# Tuning a minibinder against intraflagellar transport protein 80 homolog

The target is intraflagellar transport protein 80 homolog.

Target sequence: MLRSTLAQQGTPVYSVAWGPDSEKVLYTSGKQLIIKPLQPNAKVLQWKAHDGVILKVDWNSVNDLILSAGEDCKYKVWDSYGRLLYSSQPHEYPVTSVAWALDGELFAVGS

Starting binder: MESFLDLPPEEEVERAFERVKEFLSQGFTLGLLKRKDSGSPDRGKEFYYDPENDRIYVRDFGPSVSDEEAREALERFAEVFERYLRRR

Here is the predicted structure of the unmutated complex.
């Protein structure tokens, strides 16, 4: 249901993640990341995060940081305000998967 | 800056690093990020496998995480693998 509703905005949603207290949803829209609070009338945060289609996100509740990865062959780390902390060197292929370890320090990246 | 993660092996440490190399050799990258506690920028390090040298290479993306911090993080990662293998 959530994916169907978001896809009706004209761009497929490839990845969805909950925020730390389950009060916000992070999802992909082409090259953009969107953080949508569940609270009605709360401000939606949206920004261009990659130079290609974003394929995966993960939001860790311990460090409150966001991983994103996509067809520009990079992964990136953002804070919960959409500020870029790190951008990887380009990988040989699109980065298709990212995941935080539970402690919020280690993460894994797959192409 | 790229470098080798070069530490004298102890038997338990050597076994742990073999698990990390096995994981990385499947095409994964591992990353480590240390959030600042105060006054310092966040620090990060990538780990990837070099099959020609059978070593773990590292790349910094920010002020460097020390080799000691990196080793400790990779050992924690490997311990999770060892627990699951023993549970089978």

Both the structures and the outcomes here are computed, so read every effect on binding as a prediction rather than a measurement.

## Binder strands 2 and 3, opposite target Y75 and L85

Round 1 makes the binder change E46A in strand 3, where the glutamate lies against target Y75 and hydrogen-bonds to it. The variant is predicted to bind more weakly, so the starting design remains the baseline. Alanine hardly reaches Y75, and although binder Y48 picks up a hydrogen bond to that tyrosine, this apparently cannot replace the longer, polar side chain.

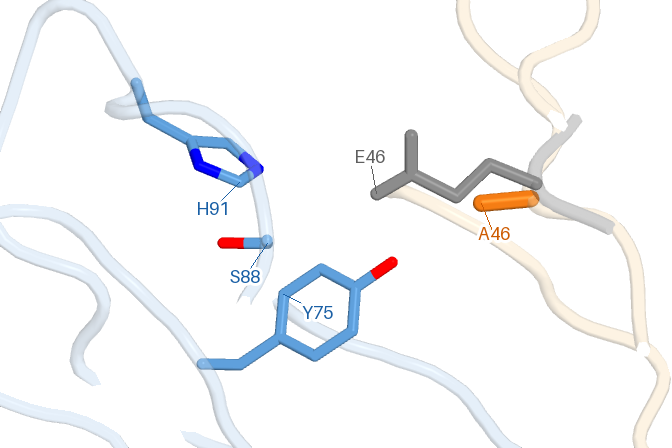
E46A with target Y75, S88 and H91, showing the old side chain in gray, the new one in orange and target residues in blue. These views use one predicted model apiece and draw its polar contacts as dashes; some don't hold up in repeat predictions, and the text doesn't count them.

Round 2 tries D42I in the same strand, replacing an aspartate that only grazes target L85. It outperforms the baseline in silico and is carried forward. Isoleucine settles against L85, probably a better partner for that greasy side chain than a carboxylate. Binder L33 also gains contact with target W100, while binder R35 loosens from target N63 and L65.

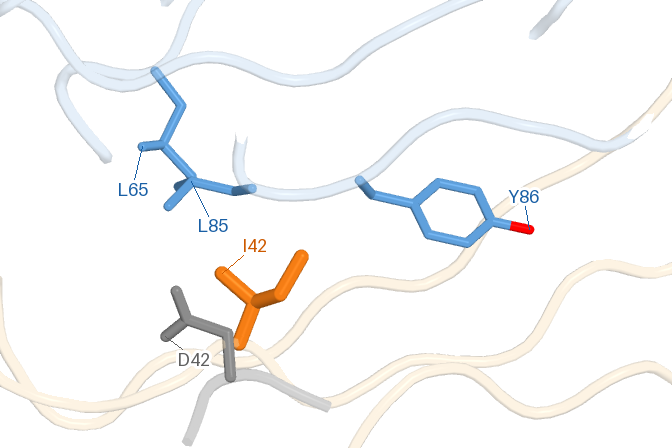
D42I with target L65, L85 and Y86.

Round 3 tests R35P in strand 2, where the arginine now just brushes target L65 and L85. The change is predicted to weaken binding and is dropped. Proline makes no lasting target contact, and its rigid ring and missing backbone NH may disturb the strand.

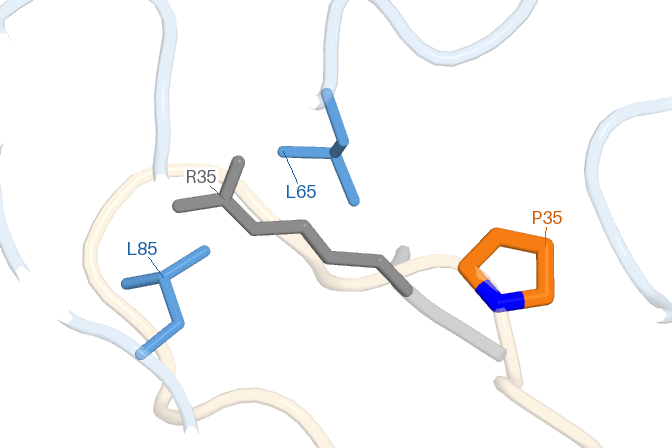
R35P with target L65 and L85.

## Around target Y86 and the strand from L106 to G110

Round 4 brings F61I to strand 4, where the phenylalanine rests on target Y86. Predicted binding is essentially unchanged, and the baseline stays. Isoleucine touches both Y86 and target F107, suggesting that a branched aliphatic side chain can stand in for the ring.

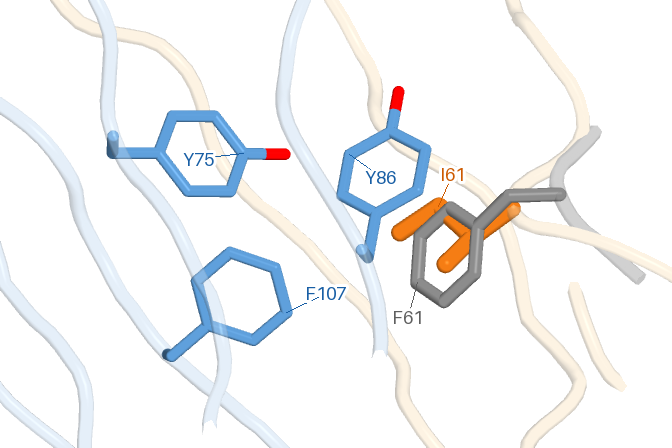
F61I with target Y75, Y86 and F107.

Round 5 combines R35I/P41G/F61I/E75V. Beforehand, R35 skims target L65 and L85, F61 meets target Y86, and neither P41 in a loop nor E75 in helix 2 has a steady target partner. The combination is predicted to bind more tightly and becomes the baseline. I35 nestles against target N63 and L65, I61 keeps Y86, and G41 and V75 stay off the interface. Binder F23 gains target A108, and binder L33 trades target L65 for V77 and F107. Better packing at position 35 is plausible, but no single change can take the credit.

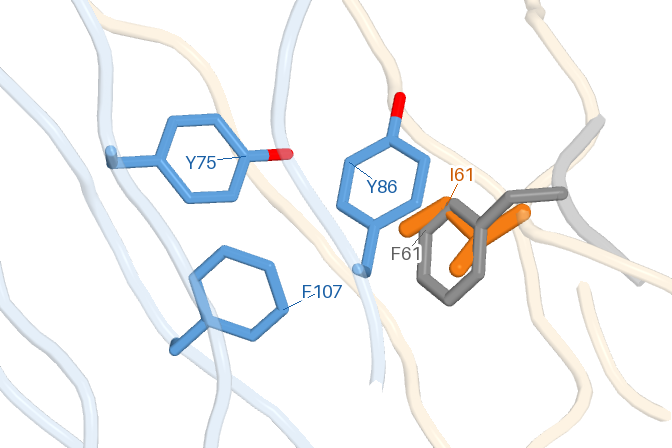
F61I, one of this round's changes, with target Y75, Y86 and F107.

Round 6 puts L30F into strand 2, where the leucine leans on target L106. This is predicted to strengthen binding, and F30 joins the baseline. The ring only lightly touches target L106, F107 and A108. Elsewhere, binder I61 gains F107 while binder A73 eases off L106, so the contacts do not clearly explain the gain.

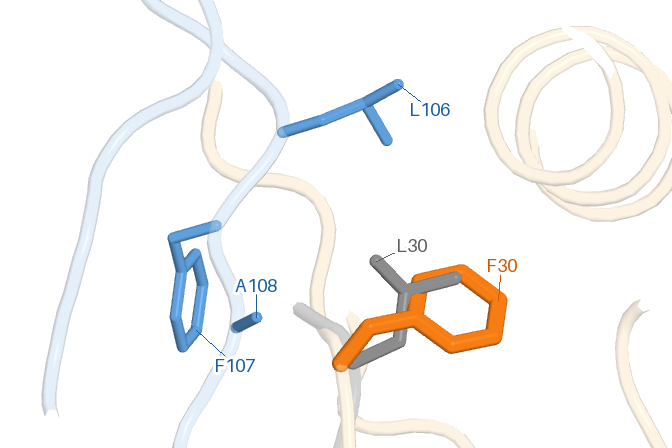
L30F with target L106, F107 and A108.

Round 7 makes I61Y, replacing the isoleucine that sits against target Y86 and F107. It underperforms badly in silico and is discarded. Tyrosine keeps Y86 but loses F107, and binder I42 and R59 slip off target V77 and Q89, respectively. Since phenylalanine matches isoleucine in round 4, ring size alone is an unlikely cause; the hydroxyl may be hard to accommodate.

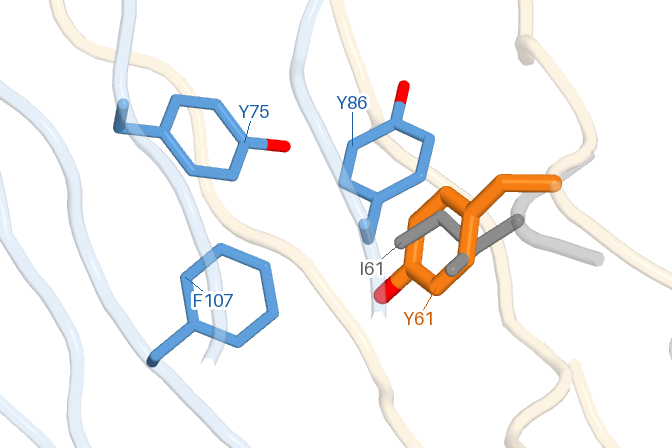
I61Y with target Y75, Y86 and F107.

Round 8 tests F28V in strand 2, where the ring covers target G110. The variant is predicted to bind more weakly, so F28 stays. Valine merely grazes target A108 and V109, and binder T29 loses its packing with V109. Glycine leaves the target backbone exposed, and valine is probably too short to cover it.

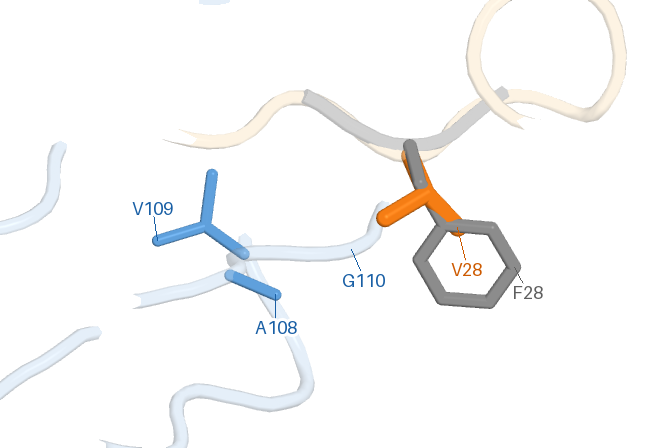
F28V with target A108, V109 and G110.

Round 9 introduces R59N in strand 4, where the arginine lies along target Q89. The change is predicted to weaken binding greatly and is not kept. Asparagine loses Q89 and scarcely meets target Y86, while packing also lapses between binder K34 and target E105, and between binder E46 and Y86. Arginine's reach and broad charged head may both matter.

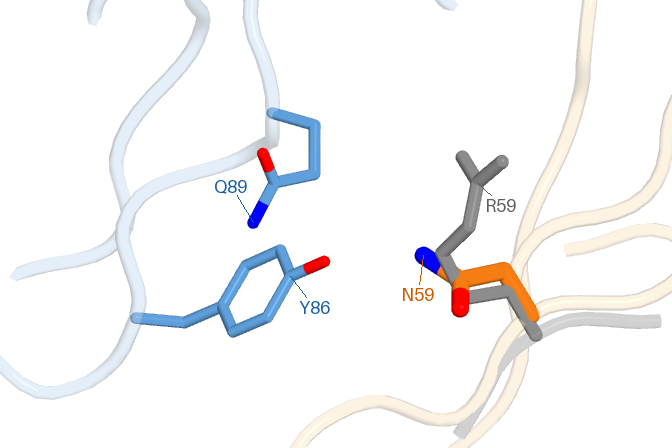
R59N with target Y86 and Q89.

## Binder strand 2 and its neighbors near target E105

Round 10 applies T29S/K34L/I35L/E46D. In the baseline, T29 has packing and a backbone hydrogen bond with target V109, K34 forms a salt bridge with target E105, I35 contacts target N63 and L65, and E46 hydrogen-bonds to target Y75 and Y86. The set is predicted to bind far more weakly and is dropped. S29 keeps only the backbone bond, L34 loses the salt bridge, L35 just skims N63, and D46 holds Y75 but not Y86. These losses probably add up, though their shares cannot be separated.

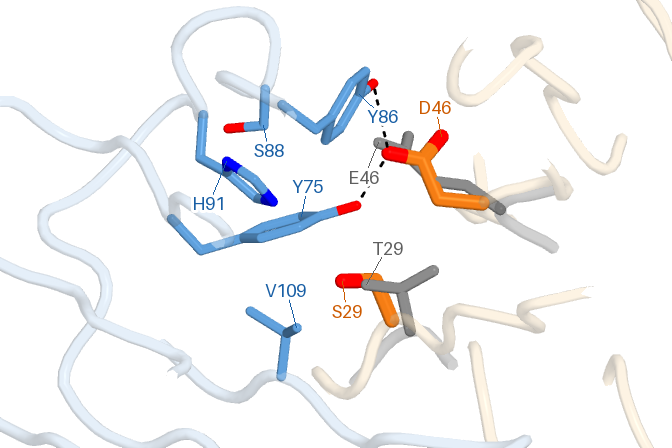
E46D and T29S with target Y75, Y86, S88, H91 and V109.

Round 11 tries L33F. The leucine sits among target V77, W100 and F107, with its backbone hydrogen-bonded to that of target E105. In silico the variant underperforms, leaving the baseline in place. Phenylalanine retains those contacts and adds target L65 and L85, but binder I42 loses V77. The ring may crowd its neighbors, so touching more residues need not mean fitting better.

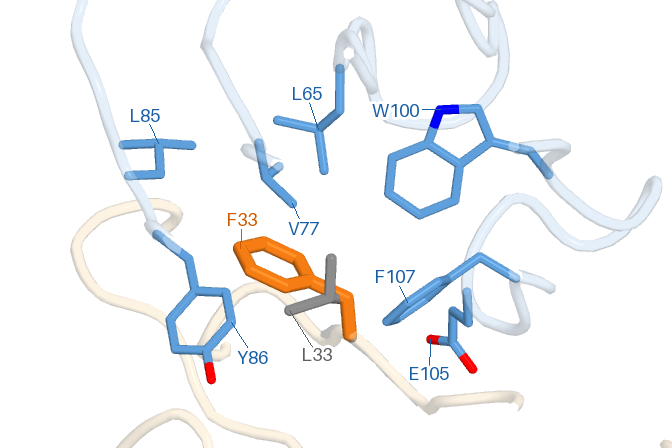
L33F with target residues including L65, V77, L85, W100 and F107.

Round 12 tries L33I, replacing the same leucine among target V77, W100 and F107. The two perform about equally in silico, and leucine stays. Isoleucine reproduces the contacts, suggesting that this site tolerates different branching at the same size.

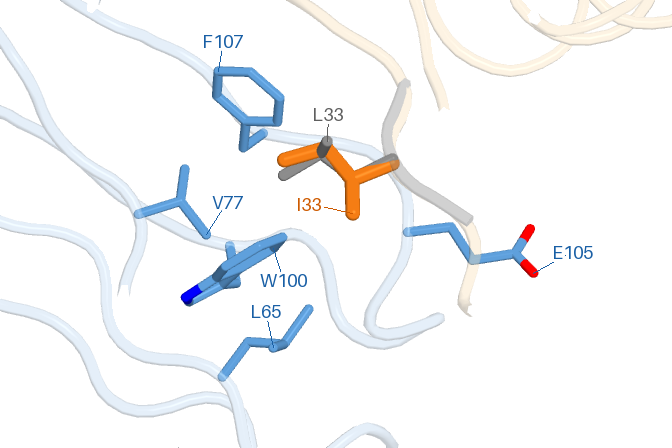
L33I with target L65, V77, W100, E105 and F107.

## Across the binder's strands and an adjoining loop

Round 13 makes D60Y in strand 4, where the aspartate has only glancing contact with target Y86. The variant is predicted to bind much more weakly and is set aside. It cannot be placed reliably on the target, so there are no contacts to explain the drop.

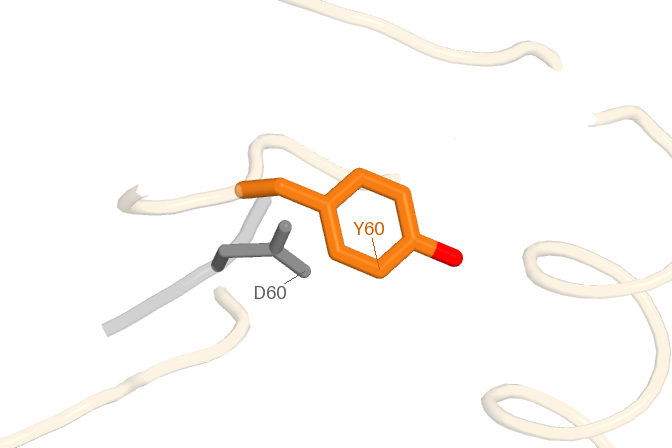
D60Y, with no target residue close enough to be drawn.

Round 14 combines F28Y/T29V/E46K/I61V. On the target, F28 covers G110, T29 pairs with V109, E46 bridges Y75 and Y86, and I61 meets Y86 and F107. Together the changes underperform by a wide margin in silico, and none is kept. Y28 and V29 preserve their contacts, but K46 loses Y75, V61 loses F107, and binder R59 leaves target Q89. Disruption around the two target tyrosines is a reasonable guess, though no change is isolated.

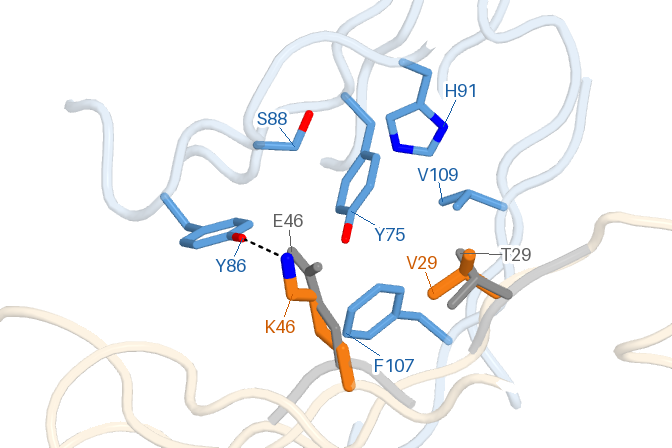
T29V and E46K with target residues including Y75, Y86 and V109.

Round 15 tests F28L/L33M/I35V/R59K. The old residues touch target G110, the V77, W100 and F107 cluster, the N63 and L65 pair, and Q89, respectively. This set is predicted to weaken binding, so the baseline holds. M33 and V35 keep their partners, but L28 only brushes G110, K59 has no stable target contact, and binder E46 lets go of target Y86. Conservative as these swaps look, those at 28 and 59 may sacrifice useful flat surfaces.

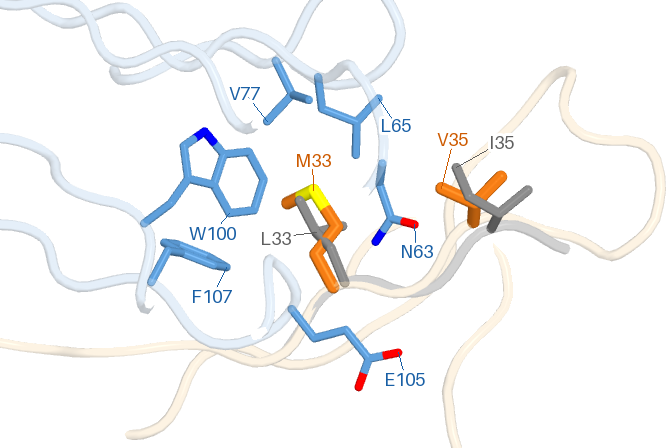
L33M and I35V with target N63, L65, V77, W100, E105 and F107.

Round 16 applies L33F/E46L/I61E/A73I. L33 starts among target V77, W100 and F107, E46 on target Y75 and Y86, I61 on Y86 and F107, and A73 of helix 2 at the fringe of target L106. The design is predicted to bind far more weakly and is discarded. No dependable bound arrangement emerges. L33F already underperforms alone, and removing hydrogen bonds at 46 while putting charge on an aromatic patch at 61 may compound that.

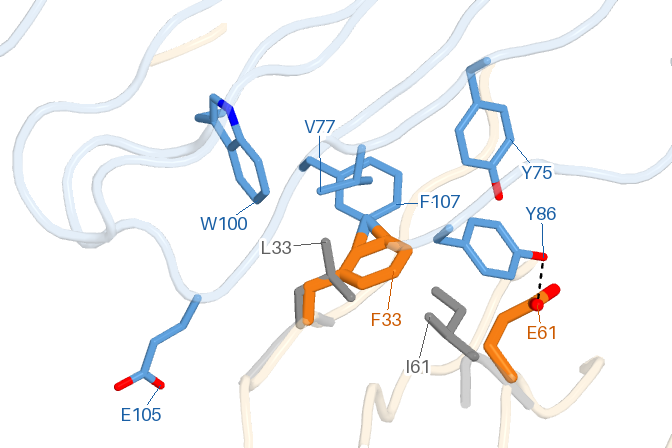
L33F and I61E with target Y75, V77, Y86, W100, E105 and F107.

Round 17 makes G27H at a loop glycine that lightly touches target V109, G110 and S111. Predicted binding stays about level, and glycine remains. Histidine forms a backbone-to-backbone hydrogen bond with S111, which may add little because that residue ends the modeled chain and is probably mobile.

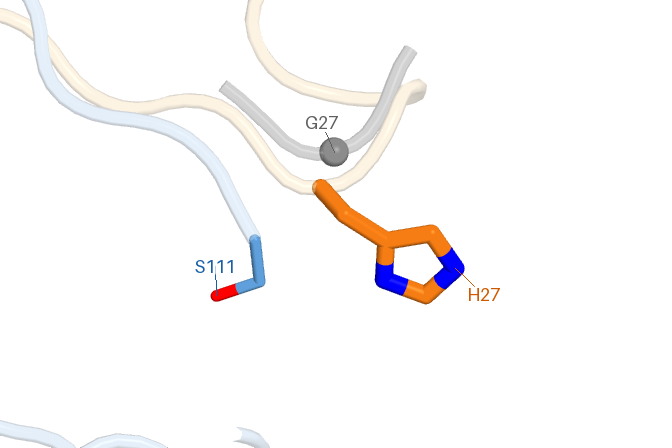
G27H with target S111.

## What the target wants at this interface

The best design is the baseline from round 6, carrying L30F/R35I/P41G/D42I/F61I/E75V. It is predicted to bind far more tightly than the start, with a confidently modeled interface.

Final binder: MESFLDLPPEEEVERAFERVKEFLSQGFTFGLLKIKDSGSGIRGKEFYYDPENDRIYVRDIGPSVSDEEAREALVRFAEVFERYLRRR

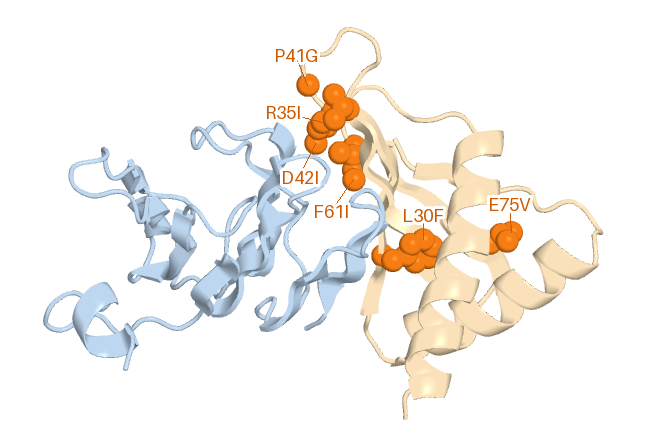
The final complex, with the target in pale blue, the binder in pale orange and side chains that differ from the start as orange spheres.

The predictions favor a binder that pairs strand to strand, with backbone hydrogen bonds from T29, G31 and L33 to target V109, F107 and E105. Around that pairing they favor phenylalanine at binder positions 28 and 30, leucine or isoleucine at 33, isoleucine at 42 against target V77 and L85, and a nonpolar isoleucine or phenylalanine at 61. Long polar side chains complete the interface: E46 on target Y75 and Y86, and R59 along target Q89. The K34 salt bridge and I35 packing also look useful, though that evidence comes only from combined changes.

The predictions argue against shortening binder residues 28, 46 or 59, and against proline at 35, phenylalanine at 33, or tyrosine at 60 or 61.